Engineer: The target is a peptidase from a viral metagenome: MQIVTKQGVWIAVVNDWFLWFCKCLDEVWERWGNTPTITSAADGKHMEGSFHYINQAWDLRVWGLRDPAAMAKDLKEKLEEDGNEWRVLFGDEWHRDHMHVEVHPK

The starting minibinder is: QTKTEKVAKNPEYRSELVASILKQQIKDMPGKEDEFAETLEAYKSLMSDDDYEEVVAEFKKALQ

This is the structural model for those sequences.
């Protein structure tokens, strides 16, 4: 297990979705030869109504990744094997310097 | 039944992950010692006895 949390990150709740997210993240990043770093969870300031505040979203470091866009696509495909909708956002106006992951349980 | 539930029921993976994260959070606990202690106790059941005791030992060492 190789998941790193950035200083200041606070994992306030370890729910089943977080455990699944971490398993998928570890597997995908290993295939790309990168170590995953969680840069935000319930900590920090997010938009009102953010899934971060209900422990259903996590941000990931993108600098130094082999191919962040391809990795985001691979992560979404792996995450959705659990039957839930997952959103993995990278490369748009709001997600240039990080990758945002959130779960929408069905 | 779900893949999410199967991962959550894997006690070795769960214990290793939770303990690793808690140890990293010890570095951020100055000024938050009571909050961290509550989190540590709340997640005790997610860890093996050995992993929990290792986190507790690191927490106590950081308090010195």
């Amino acid at each position: 297990m190789q998941i790193v949390t950035k200083q200041g990150v606070w994992i306030a709740v370890v729910n089943d979705w977080f455990l699944w997210f971490c398993k998928c993240l570890d597997e995908v990043w290993e295939r790309w030869g990168n170590t995953p770093t969680i840069t935000s969870a319930a900590d920090g300031k997010h938009m009102e109504g953010s899934f971060h505040y209900i422990n259903q979203a996590w941000d990931l470091r993108v600098w130094g990744l082999r191919d962040p866009a391809a990795m985001a696509k691979d992560l979404k495909e792996k995450l959705e094997e659990d039957g839930n909708e997952w959103r993995v956002l990278f490369g748009d106006e709001w997600h240039r310097d990080h990758m945002h992951v959130e779960v929408h349980p069905k | 039944q779900t893949k999410t539930e199967k991962v959550a029921k894997n006690p070795e993976y769960r214990s290793e992950l939770v303990a690793s994260i808690l140890k990293q959070q010890i570095k951020d606990m100055p000024g938050k010692e009571d909050e961290f202690a509550e989190t540590l106790e709340a997640y005790k059941s997610l860890m093996s006895d050995d992993d929990y005791e290792e986190v507790v030992a690191e927490f106590k060492k950081a308090l010195q």

Where do they meet?

Analyst: Binder helix 1 lies against the target's helical Asp16, Trp20 and Asp82. Helices 2 and 3 cover the target's N-terminal loop, Met1 to Val14, with helix 2 also reaching its helical Phe18, Leu19, Cys22 and Lys23. All structures and binding outcomes here are computer predictions, not measurements. Each step is compared with the parent, the best design so far.

Engineer: How would binding shift with p.Ser20Met?

Analyst: It is predicted to strengthen greatly, making this the parent. Ser20, on binder helix 2, only grazes target Ile3, whereas methionine lies against target Met1, Gln2 and Ile3. Its long, flexible, nonpolar chain probably suits this largely greasy patch.

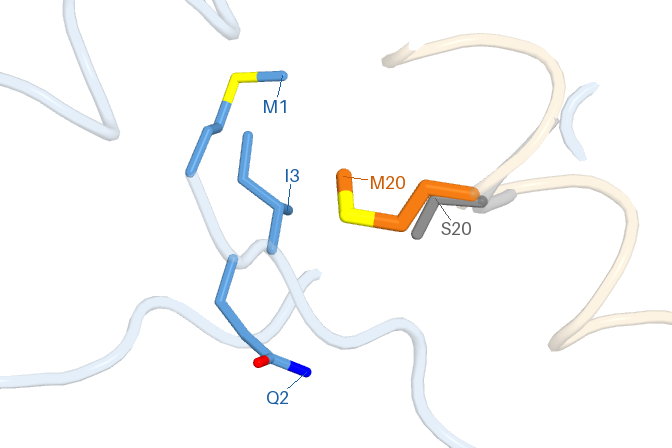
The p.Ser20Met swap beside target Met1, Gln2 and Ile3, with the old side chain gray, the new orange and target residues blue. In every panel, a dashed line is a polar contact in that particular model; the description keeps to bonds found in a majority of the models.

Engineer: Is p.Glu16Asp worse at binding than the parent?

Analyst: Yes, far worse in the prediction. Glu16, on helix 2, rests on target Met1; aspartate keeps the charge but seems too short to reach. Binder helix 1 also loses some packing, despite gains elsewhere at target Trp10 and Ile11.

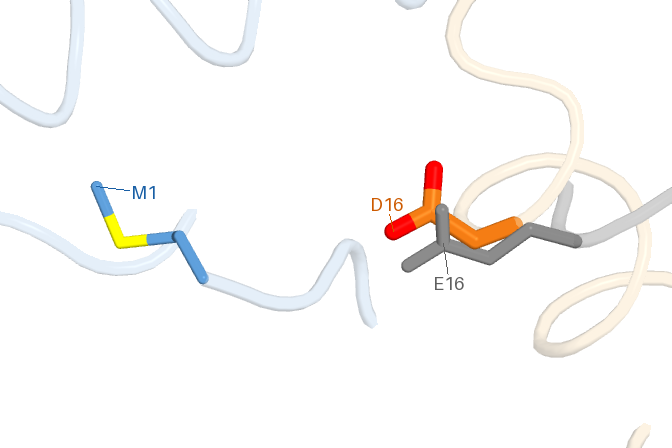
The p.Glu16Asp swap beside target Met1.

Engineer: Would p.Tyr13Glu + p.Ile21Thr hurt the binder's grip?

Analyst: Yes, predicted binding weakens sharply. In the parent's helix 2, Tyr13 touches target Met1, Leu19 and Lys23, and Ile21 touches target Ile11. Both swaps remove nonpolar surface, but the variant has no reliable placement, and neither can be singled out.

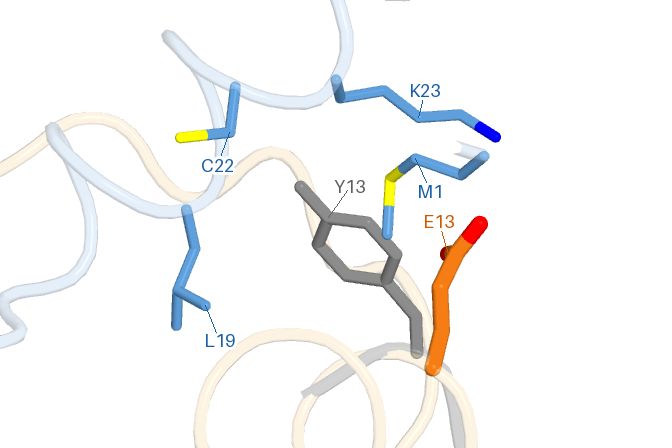
The p.Tyr13Glu swap, with the variant overlaid on the parent's pose, near target Met1, Leu19, Cys22 and Lys23.

Engineer: Would p.Ala8Arg outcompete the parent?

Analyst: No, it is expected to lose heavily. Ala8, on helix 1, sits against target Asp16. Arginine offers a complementary charge, yet no dependable pose emerges. Perhaps the spot suits only a small side chain.

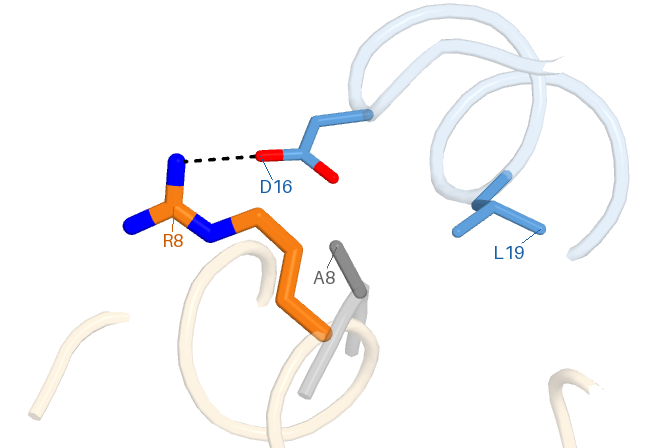
The p.Ala8Arg swap near target Asp16 and Leu19.

Engineer: What would p.Lys27Arg do to binding?

Analyst: It would probably strengthen it, and this becomes the parent. Neither side chain at this helix 2 position touches the target consistently, so contacts don't explain the gain.

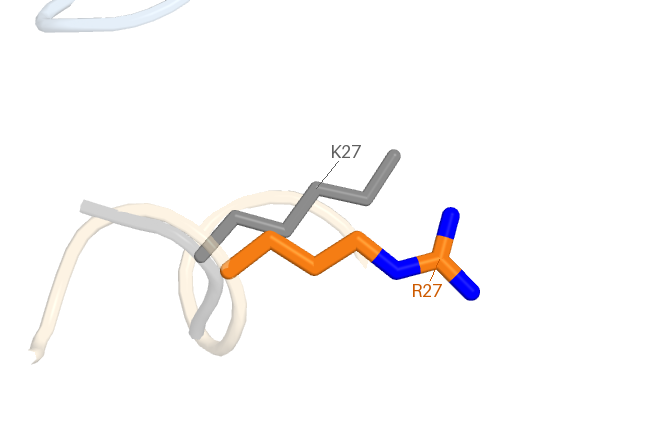
The p.Lys27Arg swap, with no target residue near enough to draw.

Engineer: Is p.Ala8Arg + p.Glu35Arg a poorer binder than the parent?

Analyst: Yes, much poorer by prediction. Binder Arg8 now makes a salt bridge with target Asp16, and Arg35, on helix 3, leans on target Trp10, which glutamate only brushed. Binder Leu17, however, loses target Phe18. Arg8 is the suspect, having fared badly alone; a salt bridge need not repay the cost of fitting a bulky residue.

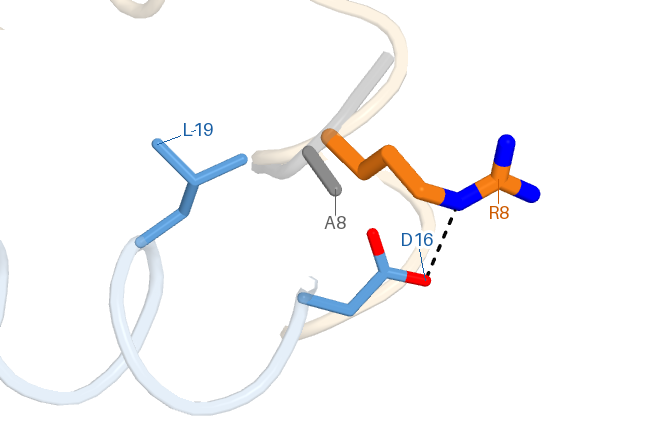
The p.Ala8Arg swap beside target Asp16 and Leu19.

Engineer: Would p.Leu17Phe loosen the binder's hold?

Analyst: Yes, severely in the model. Leu17, on helix 2, nestles among target Met1, Phe18, Leu19 and Cys22. Phenylalanine trades target Phe18 and Leu19 for Ile3 and Asp26, and binder Leu46 loses target Val14. The rigid ring probably fits this hydrophobic pocket poorly.

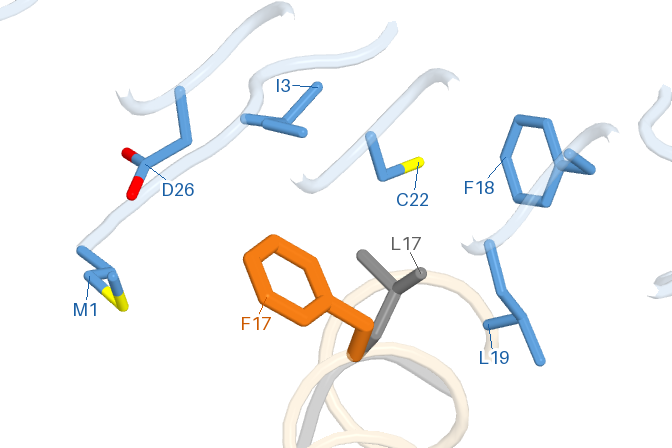
The p.Leu17Phe swap among target Met1, Ile3, Phe18, Leu19, Cys22 and Asp26.

Engineer: Would p.Tyr13Phe beat the parent to the target?

Analyst: Plausibly not; they look evenly matched, so the parent stays. Phenylalanine keeps the packing on target Met1, Leu19 and Lys23 but loses tyrosine's hydrogen bonds to the backbone of the latter two. The hydroxyl seems dispensable.

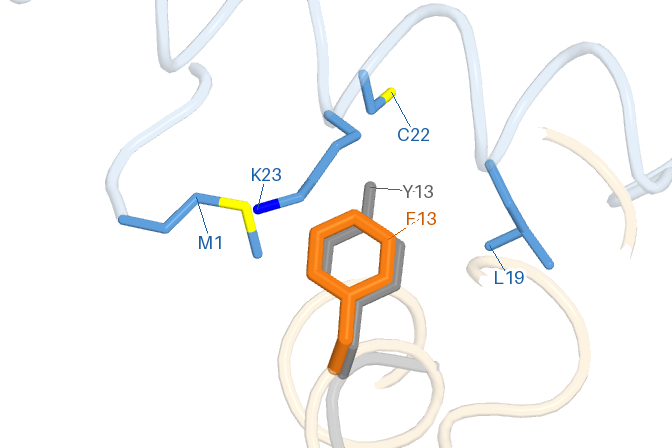
The p.Tyr13Phe swap near target Met1, Leu19, Cys22 and Lys23.

Engineer: How would binding respond to p.Tyr13Ile?

Analyst: It would likely weaken. Isoleucine gives up tyrosine's contacts apart from a glancing touch on target Lys23, and binder Glu16 and Met20 stop packing against target Met1. The position apparently needs a ring's reach and flat face, beyond mere hydrophobicity.

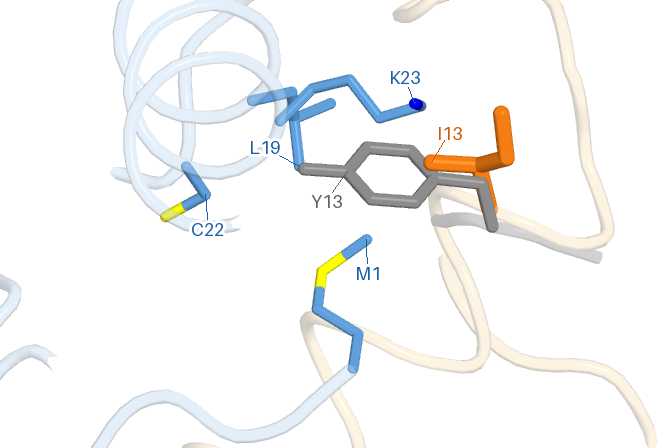
The p.Tyr13Ile swap near target Met1, Leu19, Cys22 and Lys23.

Engineer: Does p.Lys3Ala bind worse than the parent?

Analyst: Yes, it is predicted to. Lys3, on helix 1, contacts target Trp20, Glu81 and Asp82, with a salt bridge to Glu81. Alanine loses that glutamate entirely, suggesting that this acidic corner favors a long, positive side chain.

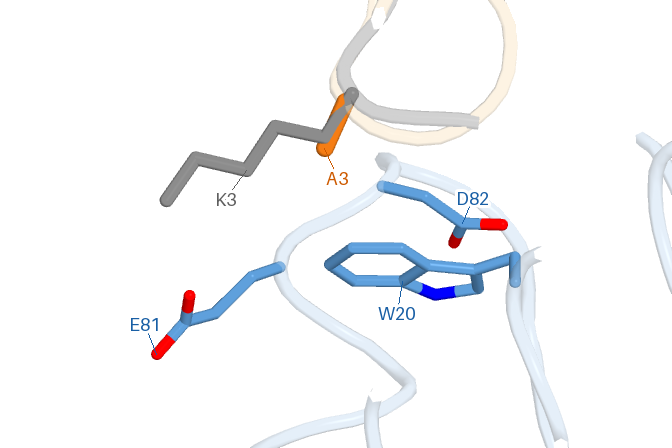
The p.Lys3Ala swap near target Trp20, Glu81 and Asp82.

Engineer: Would p.Thr2Tyr hurt binding?

Analyst: Yes, the predicted loss is large. Thr2, in the loop before helix 1, just skims target Asp82, and tyrosine finds no lasting contact. That hardly explains the drop; threonine may help cap the helix.

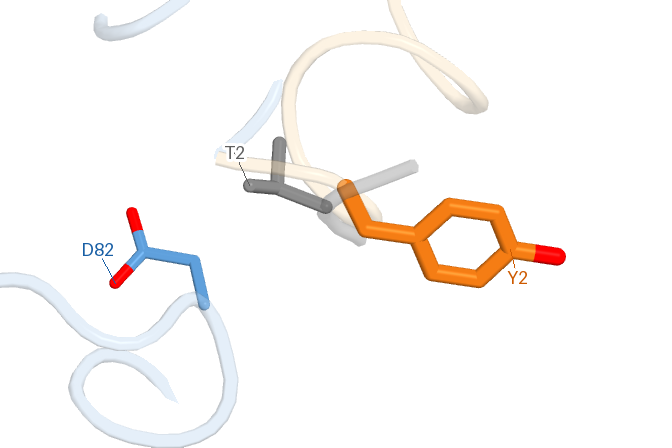
The p.Thr2Tyr swap near target Asp82.

Engineer: Would p.Asp28Asn outcompete the parent?

Analyst: Probably not; they look level, and the parent stays. Asp28, on helix 2, touches target Gln7 and hydrogen-bonds to the target's Gly8 backbone. Asparagine still touches Gln7 and instead bonds to target Thr5 and Gln7 through their backbone. The charge appears unnecessary.

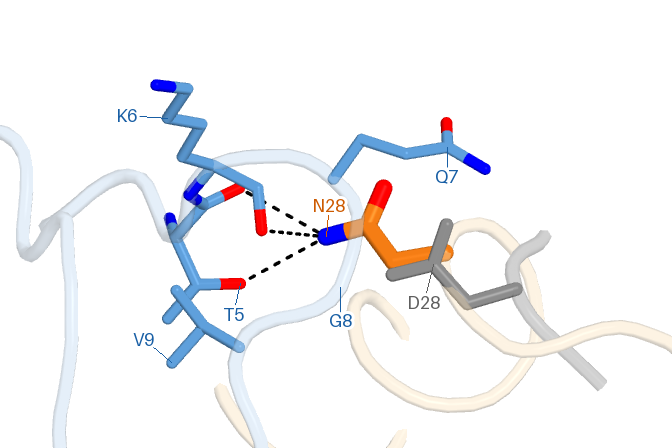
The p.Asp28Asn swap beside target Thr5 through Val9.

Engineer: Which way would p.Gln24Tyr move binding?

Analyst: It would likely weaken it. Gln24, on helix 2, hydrogen-bonds to the backbone of target Ile3 and Thr5. Tyrosine keeps only the packing on target Val4. An amide, both donor and acceptor, probably suits that exposed backbone better.

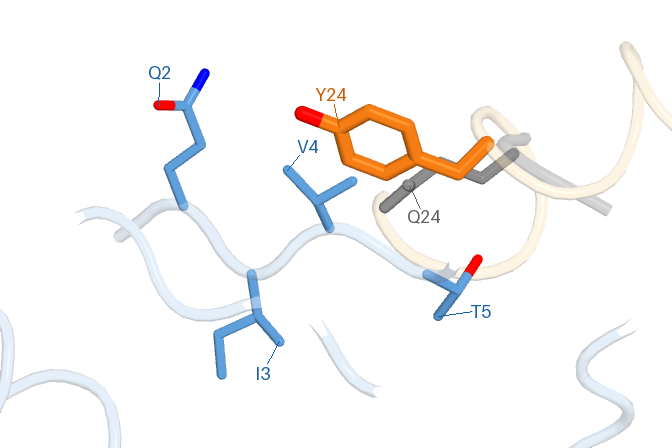
The p.Gln24Tyr swap beside target Gln2, Ile3, Val4 and Thr5.

Engineer: Is p.Lys32Arg + p.Tyr43Asn worse than the parent?

Analyst: No, it is predicted to bind better and becomes the parent. In the loop after helix 2, Arg32 settles on target Trp10, where lysine had no stable contact; arginine's flat, charged head suits an aromatic ring. On helix 3, Asn43 keeps tyrosine's backbone hydrogen bond to target Ala12, losing those to Ile11 and Val13 and the packing on Val14. Binder Gln25 picks up target Ile11. The credit can't be divided between the swaps.

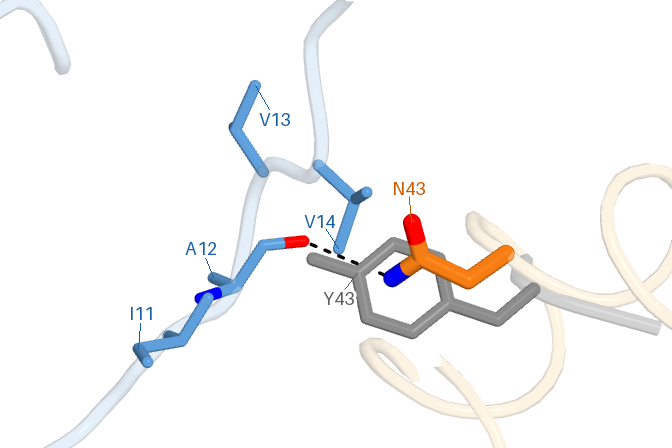
The p.Tyr43Asn swap beside target Ile11, Ala12, Val13 and Val14.

Engineer: Would p.Tyr13Phe hurt this parent's grip?

Analyst: No, binding should hold steady, and tyrosine stays. Again the ring keeps its packing on target Met1, Leu19 and Lys23, and the lost hydrogen bonds carry no evident cost.

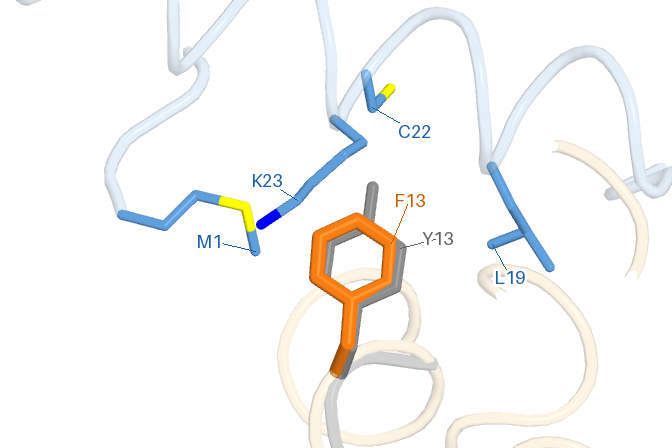
The p.Tyr13Phe swap near target Met1, Leu19, Cys22 and Lys23.

Engineer: Would p.Glu16Ala + p.Thr39Ser win out over the parent?

Analyst: No, it would plausibly lose. Binder Ala16 lets go of target Met1, as aspartate did. On helix 3, Thr39 hydrogen-bonds to target Trp10 and packs against target Ala12, while serine merely grazes Ala12. Either shortening could be responsible.

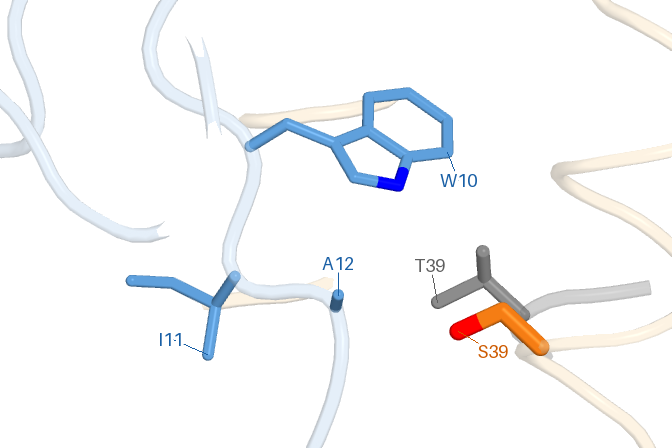
The p.Thr39Ser swap near target Trp10, Ile11 and Ala12.

Engineer: How would binding change with p.Leu46Ala?

Analyst: It would likely weaken greatly. Leu46, on helix 3, covers target Val14, which alanine cannot reach, and binder Gln25 loses its packing on target Ile11. The leucine probably anchors this hydrophobic edge.

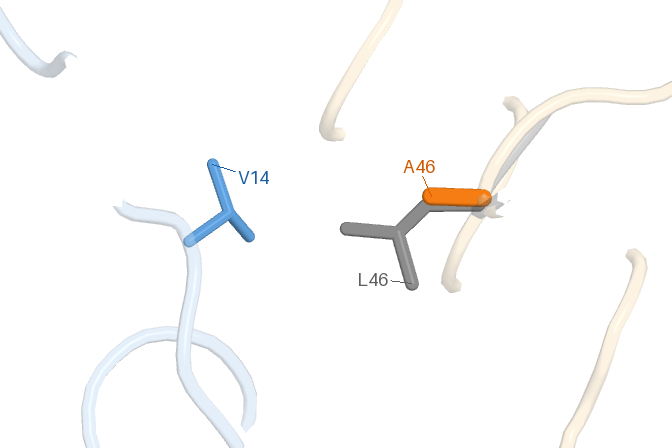
The p.Leu46Ala swap near target Val14.

Engineer: Is p.Arg32Gln weaker than the parent?

Analyst: Yes, by prediction. Glutamine loses arginine's contact with target Trp10, and binder Thr39 slips off target Ala12. This supports a role for arginine on that ring, without showing what Asn43 contributes.

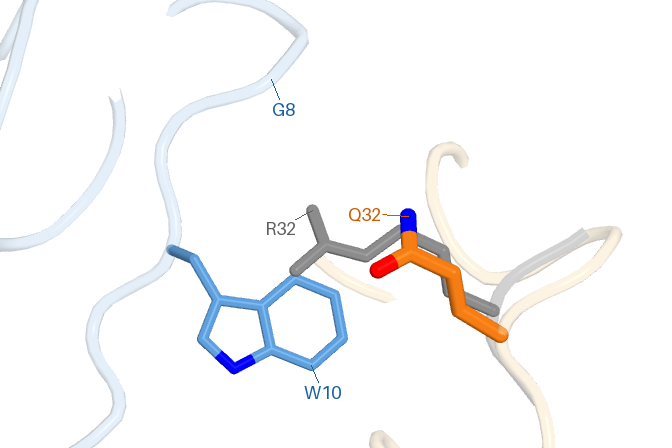
The p.Arg32Gln swap near target Gly8 and Trp10.

Engineer: Which design comes out best?

Analyst: The one carrying p.Ser20Met + p.Lys27Arg + p.Lys32Arg + p.Tyr43Asn, with a confidently modelled interface and far better predicted binding than the start: QTKTEKVAKNPEYRSELVAMILKQQIRDMPGREDEFAETLEANKSLMSDDDYEEVVAEFKKALQ

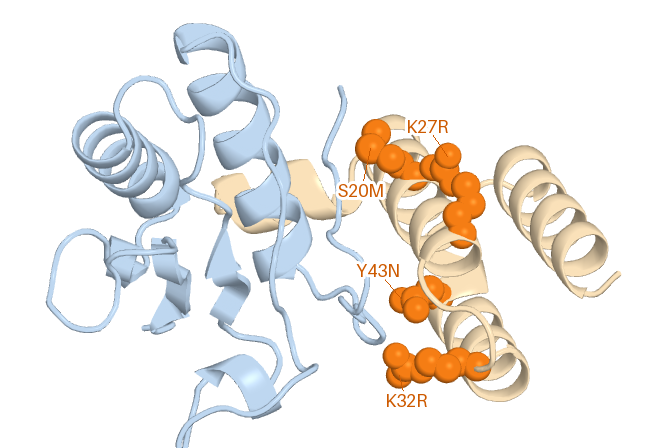
The final complex, with the target pale blue, the binder pale orange and side chains changed from the start as orange spheres.

Engineer: So what does this target want from a binder?

Analyst: The predictions favor close packing around the target's Met1 and neighboring helix, supplied by the binder's methionine at 20, leucine at 17, aromatic ring at 13 and glutamate at 16. They also favor binder Gln24 against the loop backbone, Lys3 by target Glu81, Arg32 on target Trp10 and Leu46 on target Val14. Binder Arg27 helps for unclear reasons, Asn43 is supported only alongside Arg32, and position 28 accepts aspartate or asparagine.

They disfavor shortening binder positions 3, 16, 32 or 46, removing the ring at 13, placing rings at 2, 17 or 24, and putting arginine at 8, even when it forms a salt bridge.